Substitutions in a minibinder against a DNA repair methyltransferase

The target is methylated-DNA--[protein]-cysteine S-methyltransferase from Candidatus Paracaedibacteraceae.

Target sequence: MILNVIPKKKFDVTYAEQKKGLFSFGLYGVVEIHYTDDVLHRLAPAADQDCPPMPIFQKIVASGTDFQAEVWQYLLSVKQGETCSYSDVATAIGRPKAYRAVGQAVGANPVGILIPCHRILAKNQAIGGFAWGVDLKRKWLSIENI

Starting binder: GEEEIDRKVELMNKIAFIEDDEEYKRLLLKHAPFVIKKIEEYMKEIAKSNSSEHMYLFPILKYLKYVYKEYSQ

In silico complex, binder last:
């Protein structure tokens, strides 16, 4: 998965005409995506319904700050079956005192599942927060045998 | 509008960089309820337009509510 994070102004001009679609994403269920050709911009869970299987994307382009880019890029290295803490992410990106800012960047993730914000846990492996609710976070981790 | 919401989100991002625990808690509790309210109002405003903007705000809103709840107790 290739991730490119660009400033909002450039993003809005370059990707002004995005397609939207509902797709089945295996055991994660139905998702709503925003995309341009073969470039993915957003992914969020959606209500269960009949829909085609999700296309394969190899590239994500999203808008964000440089700090968000560093966080989201690091999240791509957290493999299925692994977890780490917000503090671990902060340390790994060279900002060990910025764990709260990491938490907000993780929460602002535009592309759920593929940028695995659900694999980031609070202290002592506590579930922490999640953009789509902790019940879904637990479900996604369970799918991944955690 | 969108610019106002972006400034509110930027404010919460700046607060998140505060290292002092008591200063962070004070500013979070001071500002988060108003920012949450403004985001919710804006999301209602754009909901009838089928705007994709609500999708990027929803994760931000849910995380802000989570953090506010953790520190408001």
């Amino acid at each position: 998965m290739i991730l490119n994070v660009i400033p909002k102004k450039k993003f809005d001009v370059t990707y002004a005409e995005q397609k939207k679609g509902l797709f089945s994403f295996g055991l994660y269920g139905v998702v709503e995506i925003h995309y341009t050709d073969d470039v993915l911009h957003r992914l969020a869970p959606a209500a269960d319904q009949d829909c085609p299987p999700m296309p394969i994307f190899q590239k994500i382009v999203a808008s964000g700050t440089d700090f968000q880019a560093e966080v989201w890029q690091y999240l791509l290295s957290v493999k299925q079956g692994e977890t780490c803490s917000y503090s671990d992410v902060a340390t790994a990106i060279g900002r060990p005192k910025a764990y709260r800012a990491v938490g907000q960047a993780v929460g602002a993730n535009p592309v759920g599942i593929l940028i695995p914000c659900h694999r980031i846990l609070a202290k002592n492996q506590a579930i922490g927060g999640f953009a789509w609710g902790v019940d879904l976070k637990r479900k996604w981790l369970s799918i991944e045998n955690i | 509008g969108e610019e106002e919401i972006d400034r509110k989100v930027e404010l919460m991002n700046k607060i998140a960089f505060i290292e002092d625990d008591e200063e962070y808690k004070r500013l979070l509790l001071k500002h988060a309820p108003f920012v949450i309210k403004k985001i919710e109002e804006y999301m209602k405003e754009i909901a009838k337009s089928n705007s994709s903007e609500h999708m990027y705000l929803f994760p931000i809103l849910k995380y802000l509510k989570y953090v506010y709840k953790e520190y408001s107790q």

All structures and binding effects here are computed estimates that only experiments could confirm.

The first candidate changes binder A to D at position 16. In helix 1, A16 rests against target A101 and Q104 and shares a backbone hydrogen bond with A101. Does this hurt binding relative to the starting design? Yes, predicted binding suffers, and the start remains the running best. The variant cannot be placed reliably on the target, probably because a snug site for a methyl group accommodates a larger, charged carboxylate poorly.

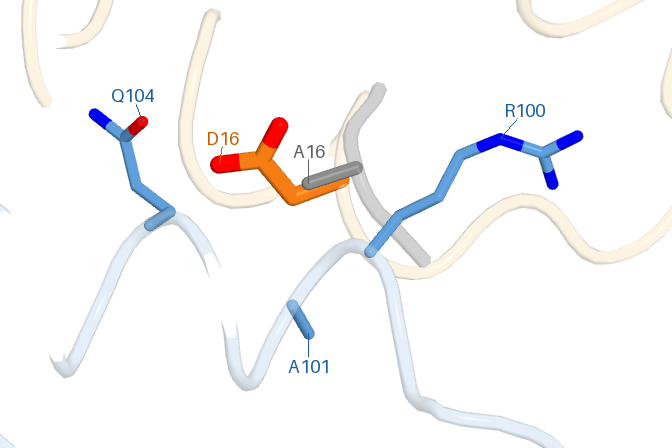
A to D at position 16 near target R100, A101 and Q104, with the old side chain gray, the new one orange and target residues blue. Each close-up shows one of several predicted models, with close polar atoms joined by dashes; the text counts only contacts that most of the models share.

Binder D21, in helix 2, forms a salt bridge with target R100. Would D to V at position 21 be a gain or a loss? A large predicted loss, so it is dropped. No dependable binding arrangement emerges. Valine cannot pair with arginine's charge, which suggests that the salt bridge is an important anchor.

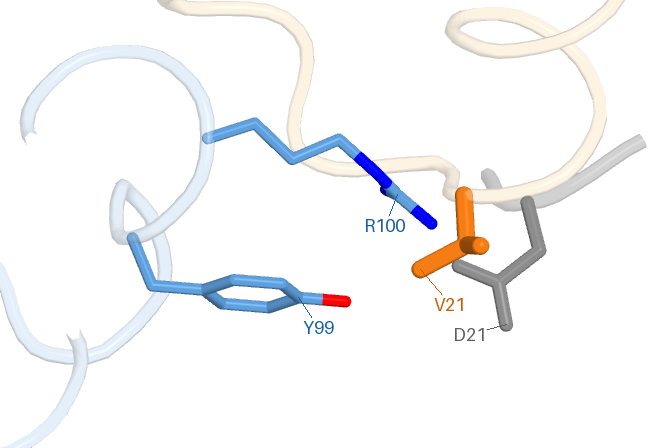
D to V at position 21, overlaid on the earlier design's pose, with target Y99 and R100.

Binder F58, in helix 3, lies against target W132. Would F to Y at position 58 bind better or worse than the running best? Neither; the prediction is about the same, and F58 stays. Tyrosine keeps the W132 contact, and its hydroxyl apparently adds little.

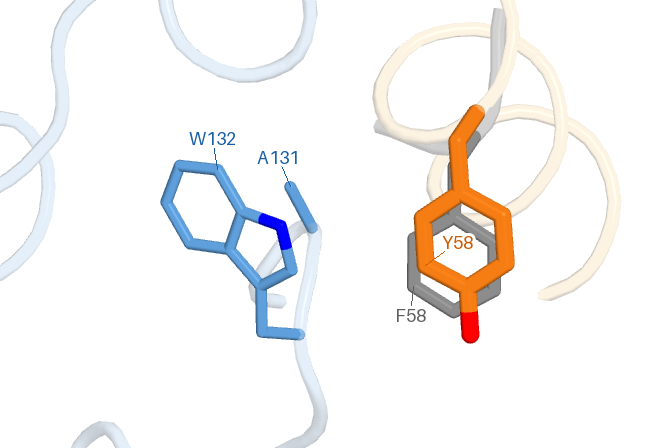
F to Y at position 58, with target A131 and W132.

The next candidate changes F to W at position 58, again replacing the ring beside target W132. Is this version a better binder? No, they are predicted to be on par, and F58 stays. Tryptophan reaches target A131 as well as W132. Binder S52 gains a hydrogen bond to target K20, while binder M55 gains contact with target A44 but loses its backbone hydrogen bond to R42. The site seems content with any of these aromatic rings.

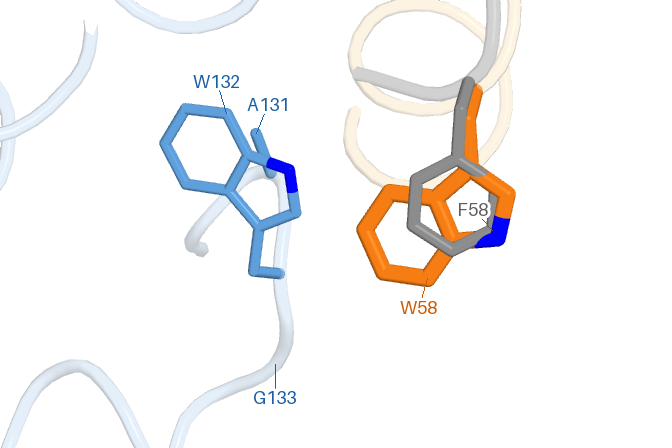
F to W at position 58, with target A131, W132 and G133.

Binder E2, in helix 1, forms a salt bridge with target K8 but also sits near the negative target D12. Does E to Q at position 2 hurt binding? No, it is predicted to help, and this becomes the running best. Q2 only brushes K8 and D12, while binder Y56 now leans on K8. Relieving the repulsion from D12 may be worth more than the salt bridge.

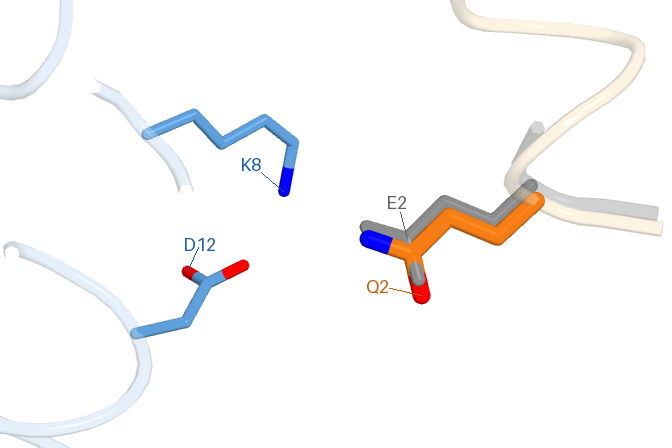
E to Q at position 2, with target K8 and D12.

Binder S51, in helix 3, hydrogen bonds to target K20. Would S to N at position 51 be a gain or a loss? A predicted loss, so S51 stays. N51 finds no lasting partner, and binder S52 takes over the bond to K20. Binder M55 loses contact with target E32, and binder Y56 with target R42. Asparagine may disturb the seating of this end of the helix.

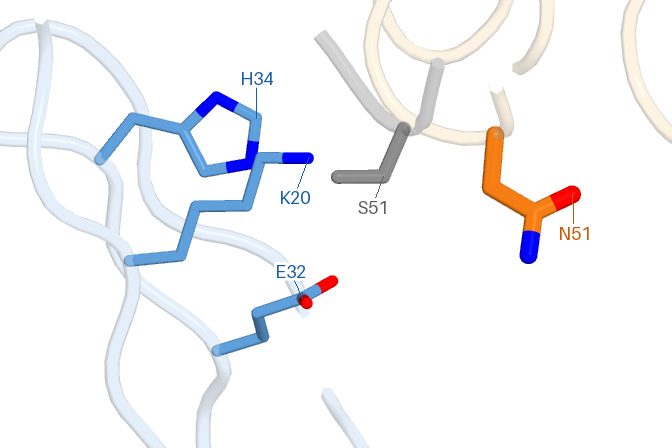
S to N at position 51, with target K20, E32 and H34.

Binder I60, in helix 3, sits against target A108. Would I to V at position 60 bind better or worse? Worse than the running best, by prediction, and it is set aside. Valine, one carbon smaller, only grazes A108, so isoleucine's extra nonpolar reach probably matters.

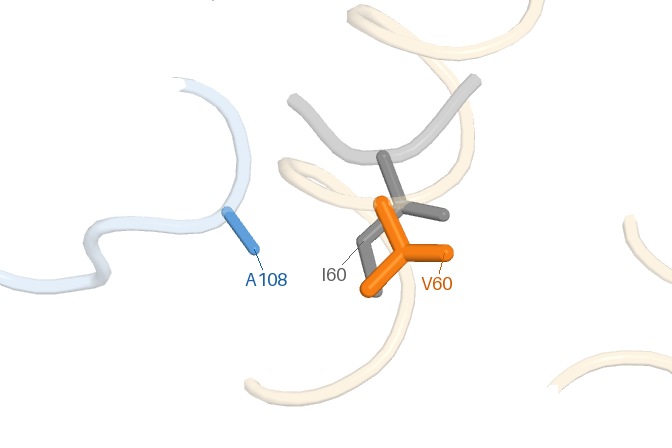
I to V at position 60, with target A108.

Binder E19, in the loop after helix 1, lies along target K97. Is the version with E to I at position 19 a better binder? No, it is predicted to be far poorer, and E19 stays. Its position on the target becomes uncertain. A long acidic side chain plausibly suits the neighboring lysine, and branched isoleucine may also strain the loop.

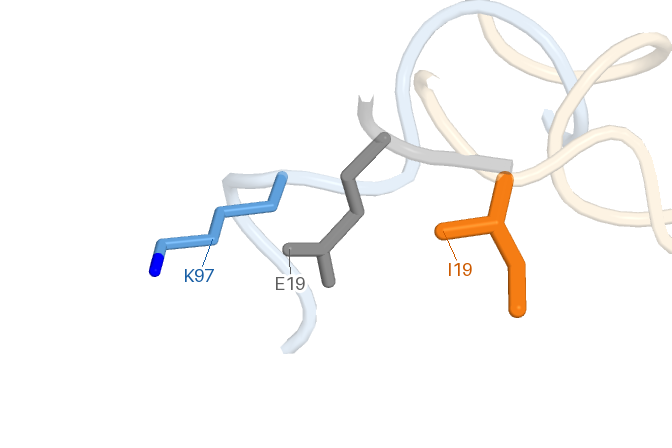
E to I at position 19, overlaid on the earlier design's pose, with target K97.

Binder K62, in helix 3, touches target A131. Does K to Q at position 62 hurt binding? No, it is predicted to help greatly, and the running best now carries Q2 and Q62. Glutamine touches the same A131, so the contacts do not explain the gain. One possibility is that shedding a positive charge helps against a target face rich in lysine and arginine.

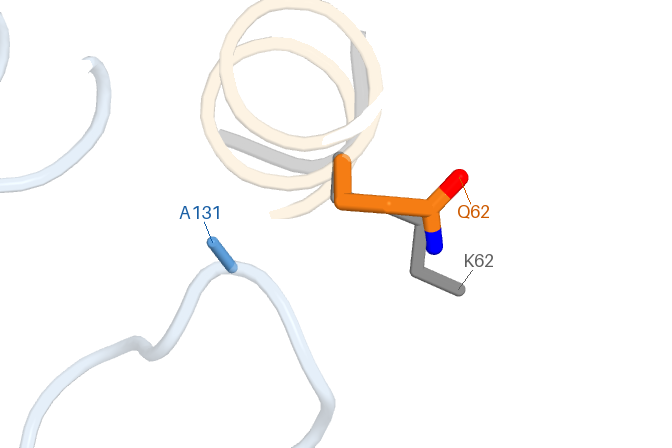
K to Q at position 62, with target A131.

One candidate combines F to I at position 17, E to D at position 19 and S to N at position 52. Binder F17, in helix 1, nestles against target F67, A98 and A101; E19 contacts target K97; and S52, in helix 3, hydrogen bonds to target H34. Would the set be a gain or a loss? A large predicted loss, and none is kept. I17 merely skims A101, D19 trades K97 for a backbone hydrogen bond to target R100, and N52 bonds to target K20 and H34. Binder D6 gains a salt bridge with target K8. Losing the ring's packing is a plausible cause, but no substitution can be singled out.

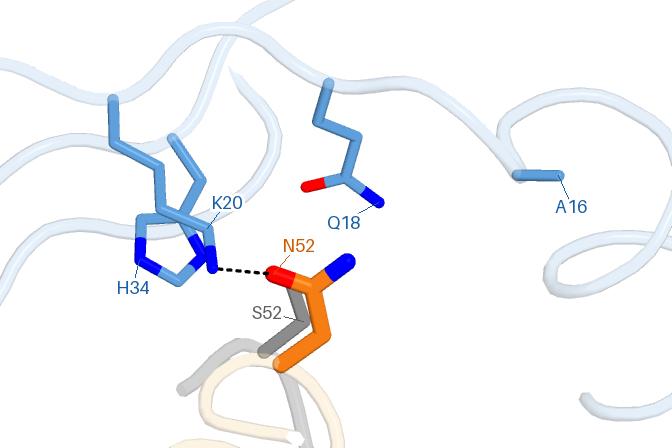
S to N at position 52, with target A16, Q18, K20 and H34.

Binder Y63, in helix 3, covers target G103, Q104 and G107. Would Y to F at position 63 bind better or worse? The prediction is worse, so the running best is unchanged. F63 keeps those contacts and adds target G129, and binder P59 settles against target A131 and W132. However, binder E53 loses its salt bridge to target K8, Y56 loses its contact with K8, and Y66 loses its hydrogen bond to the target G129 backbone. The cost may lie in these shifts elsewhere.

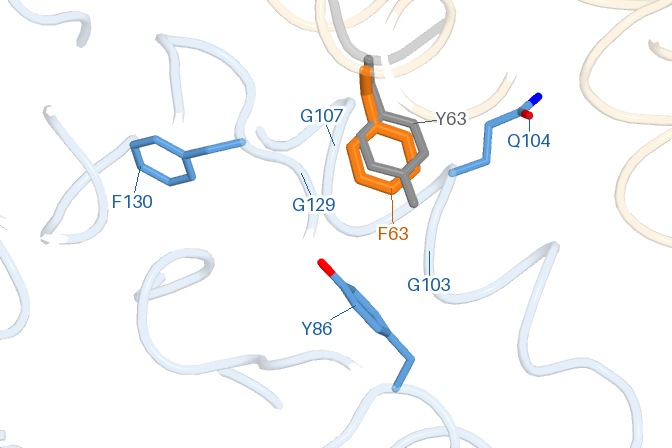
Y to F at position 63, with target Y86, G103, Q104, G107, G129 and F130.

Another candidate changes F to Y at position 17, the binder ring that meets target F67, A98 and A101. Is it a better binder? No, it is predicted to be much poorer, and F17 stays. Tyrosine keeps F67 and A101 but loses A98. This nonpolar patch probably has neither room nor a partner for a hydroxyl.

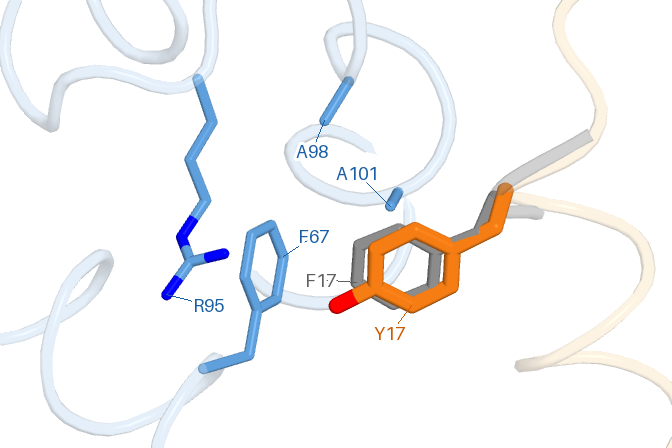
F to Y at position 17, with target F67, R95, A98 and A101.

Binder S52 hydrogen bonds to target H34. Does S to N at position 52, by itself, hurt binding? No, it is essentially neutral in the prediction, and S52 stays. N52 makes only glancing contact with target A16, Q18, K20, H34 and R42. The hydrogen bond seems dispensable, which points to position 17, position 19 or the combination as the source of the earlier triple substitution's loss.

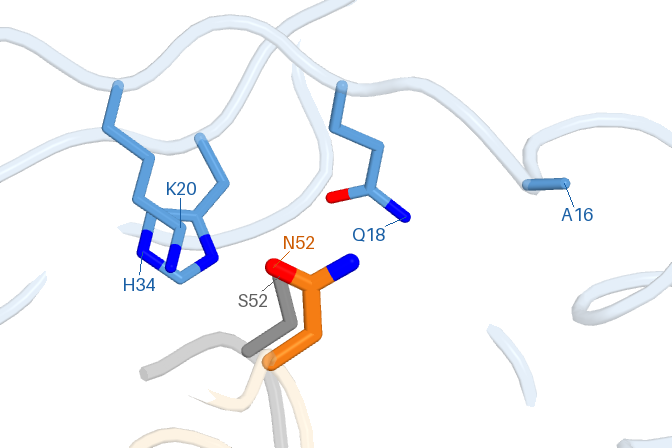
S to N at position 52, with target A16, Q18, K20 and H34.

In helix 3, binder M55 spreads over target E32, H34, R42 and A44, Y56 contacts target K8 and R42, and Y71 hydrogen bonds to target R100. Would M to V at position 55, Y to I at position 56 and Y to R at position 71 together be a gain or a loss? A large predicted loss, and all are dropped. No trustworthy complex results. The shorter, branched residues may fail to reach the target's strands, and arginine may repel R100, but their effects cannot be separated.

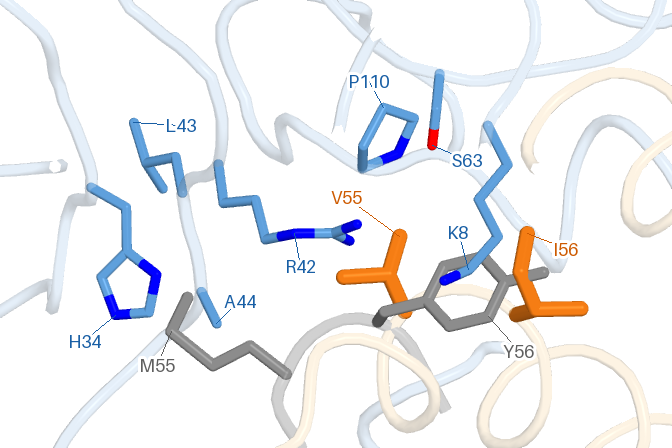
M to V at position 55 and Y to I at position 56, overlaid on the earlier design's pose, with target K8, H34, R42 and A44.

Binder D6, in helix 1, lightly touches target K8. In helix 3, P59 grazes target G107, N109 and A131, and I60 meets target A108. Would D to K at position 6, P to M at position 59 and I to V at position 60 together bind better or worse? Far worse, by prediction, and none is kept. The binder has no convincing placement. V60 was already unfavorable alone; a lysine facing K8 and a reshaped helix at position 59 could add to the cost.

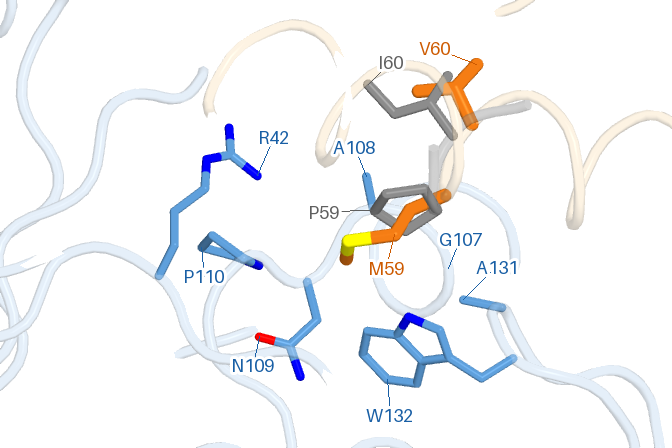
P to M at position 59 and I to V at position 60, with target G107, A108, N109 and A131.

The next candidate combines E to D at position 10, S to P at position 51 and Y to F at position 63. Binder E10, in helix 1, has no persistent target contact, S51 bonds to target K20, and Y63 covers target G103, Q104 and G107. Is this version a better binder? Yes, it is predicted to be, and all three substitutions join the running best. D10 also lacks a steady partner, P51 brushes target K20 and H34, and F63 keeps the tyrosine's contacts. Binder D6 gains a salt bridge with target K8. Proline might steady the start of helix 3, but no substitution earns individual credit. Since F63 alone was unfavorable, context seems to matter.

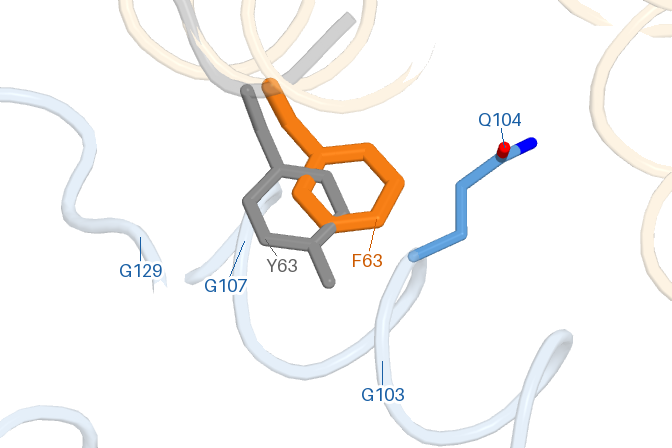
Y to F at position 63, with target G103, Q104, G107 and G129.

Binder I60 still rests on target A108. Does I to Q at position 60 hurt binding? Yes, predicted binding suffers, and I60 stays. Glutamine reaches A108, but binder M55 loses contact with target L43. Taken with the valine result, this suggests that the site needs both sufficient size and a nonpolar surface.

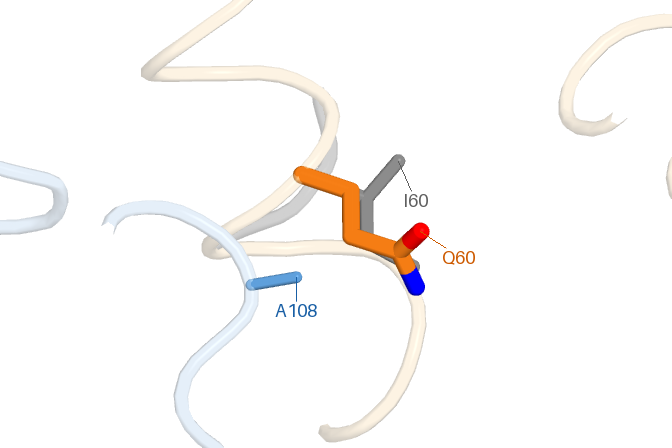
I to Q at position 60, with target A108.

Binder E19 lies along target K97, I60 against target A108, and F63 over target G103, Q104 and G107. Would E to K at position 19, I to K at position 60 and F to Y at position 63 together be a gain or a loss? A large predicted loss, so the running best stands. The variant has no reliable docked position. Lysine beside K97 and a charge against A108 are both plausible liabilities, though neither is isolated.

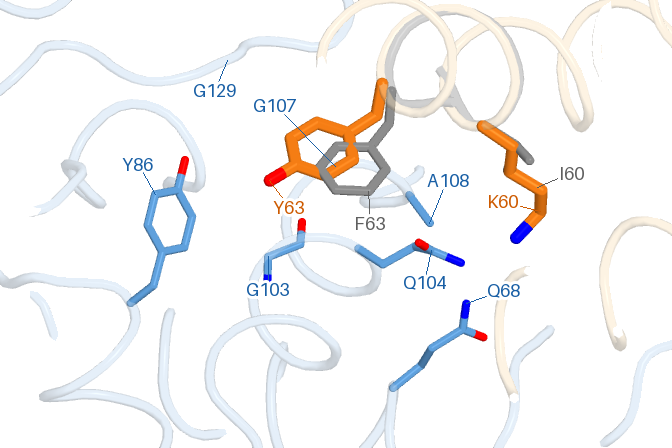
F to Y at position 63 and I to K at position 60, with target G103, Q104, G107 and A108.

The overall best design carries Q2, D10, P51, Q62 and F63. It is predicted to bind far better than the start, with a confidently modelled interface in which Q2 now hydrogen bonds to target D12.

Final binder: GQEEIDRKVDLMNKIAFIEDDEEYKRLLLKHAPFVIKKIEEYMKEIAKSNPSEHMYLFPILQFLKYVYKEYSQ

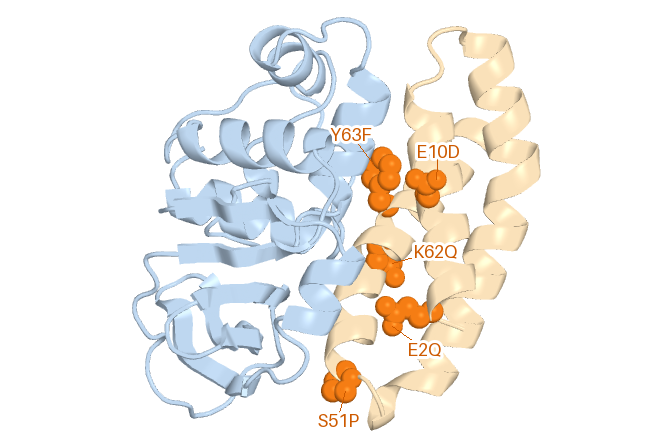
The final complex, with the target pale blue, the binder pale orange and side chains that differ from the start as orange spheres.

Against the target surface from K97 to A108, the predictions favor a small alanine at binder position 16, phenylalanine at 17, glutamate at 19 beside target K97, aspartate at 21 paired with target R100, and isoleucine at 60 on target A108. Binder M12 and N13 also hydrogen bond to target Q104, and Y24 and Y71 engage R100, though none is tested alone.

Along helix 3, the favored design keeps M55 and Y56 on the target's strands, an aromatic ring at 58 against target W132, and Y66 on target G128 and G129. Position 63 holds a ring over target G103 and G107, with phenylalanine favored only alongside D10 and P51. Neutral glutamine is preferred to glutamate at 2 and to lysine at 62, while binder D6 and E53 pair with target K8.

The predictions disfavor an acid at 16, a hydroxyl on the ring at 17, nonpolar replacements for the acids at 19 and 21, asparagine at 51, and a smaller or polar residue at 60. Added positive charge also looks risky, although that evidence comes mostly from combined substitutions.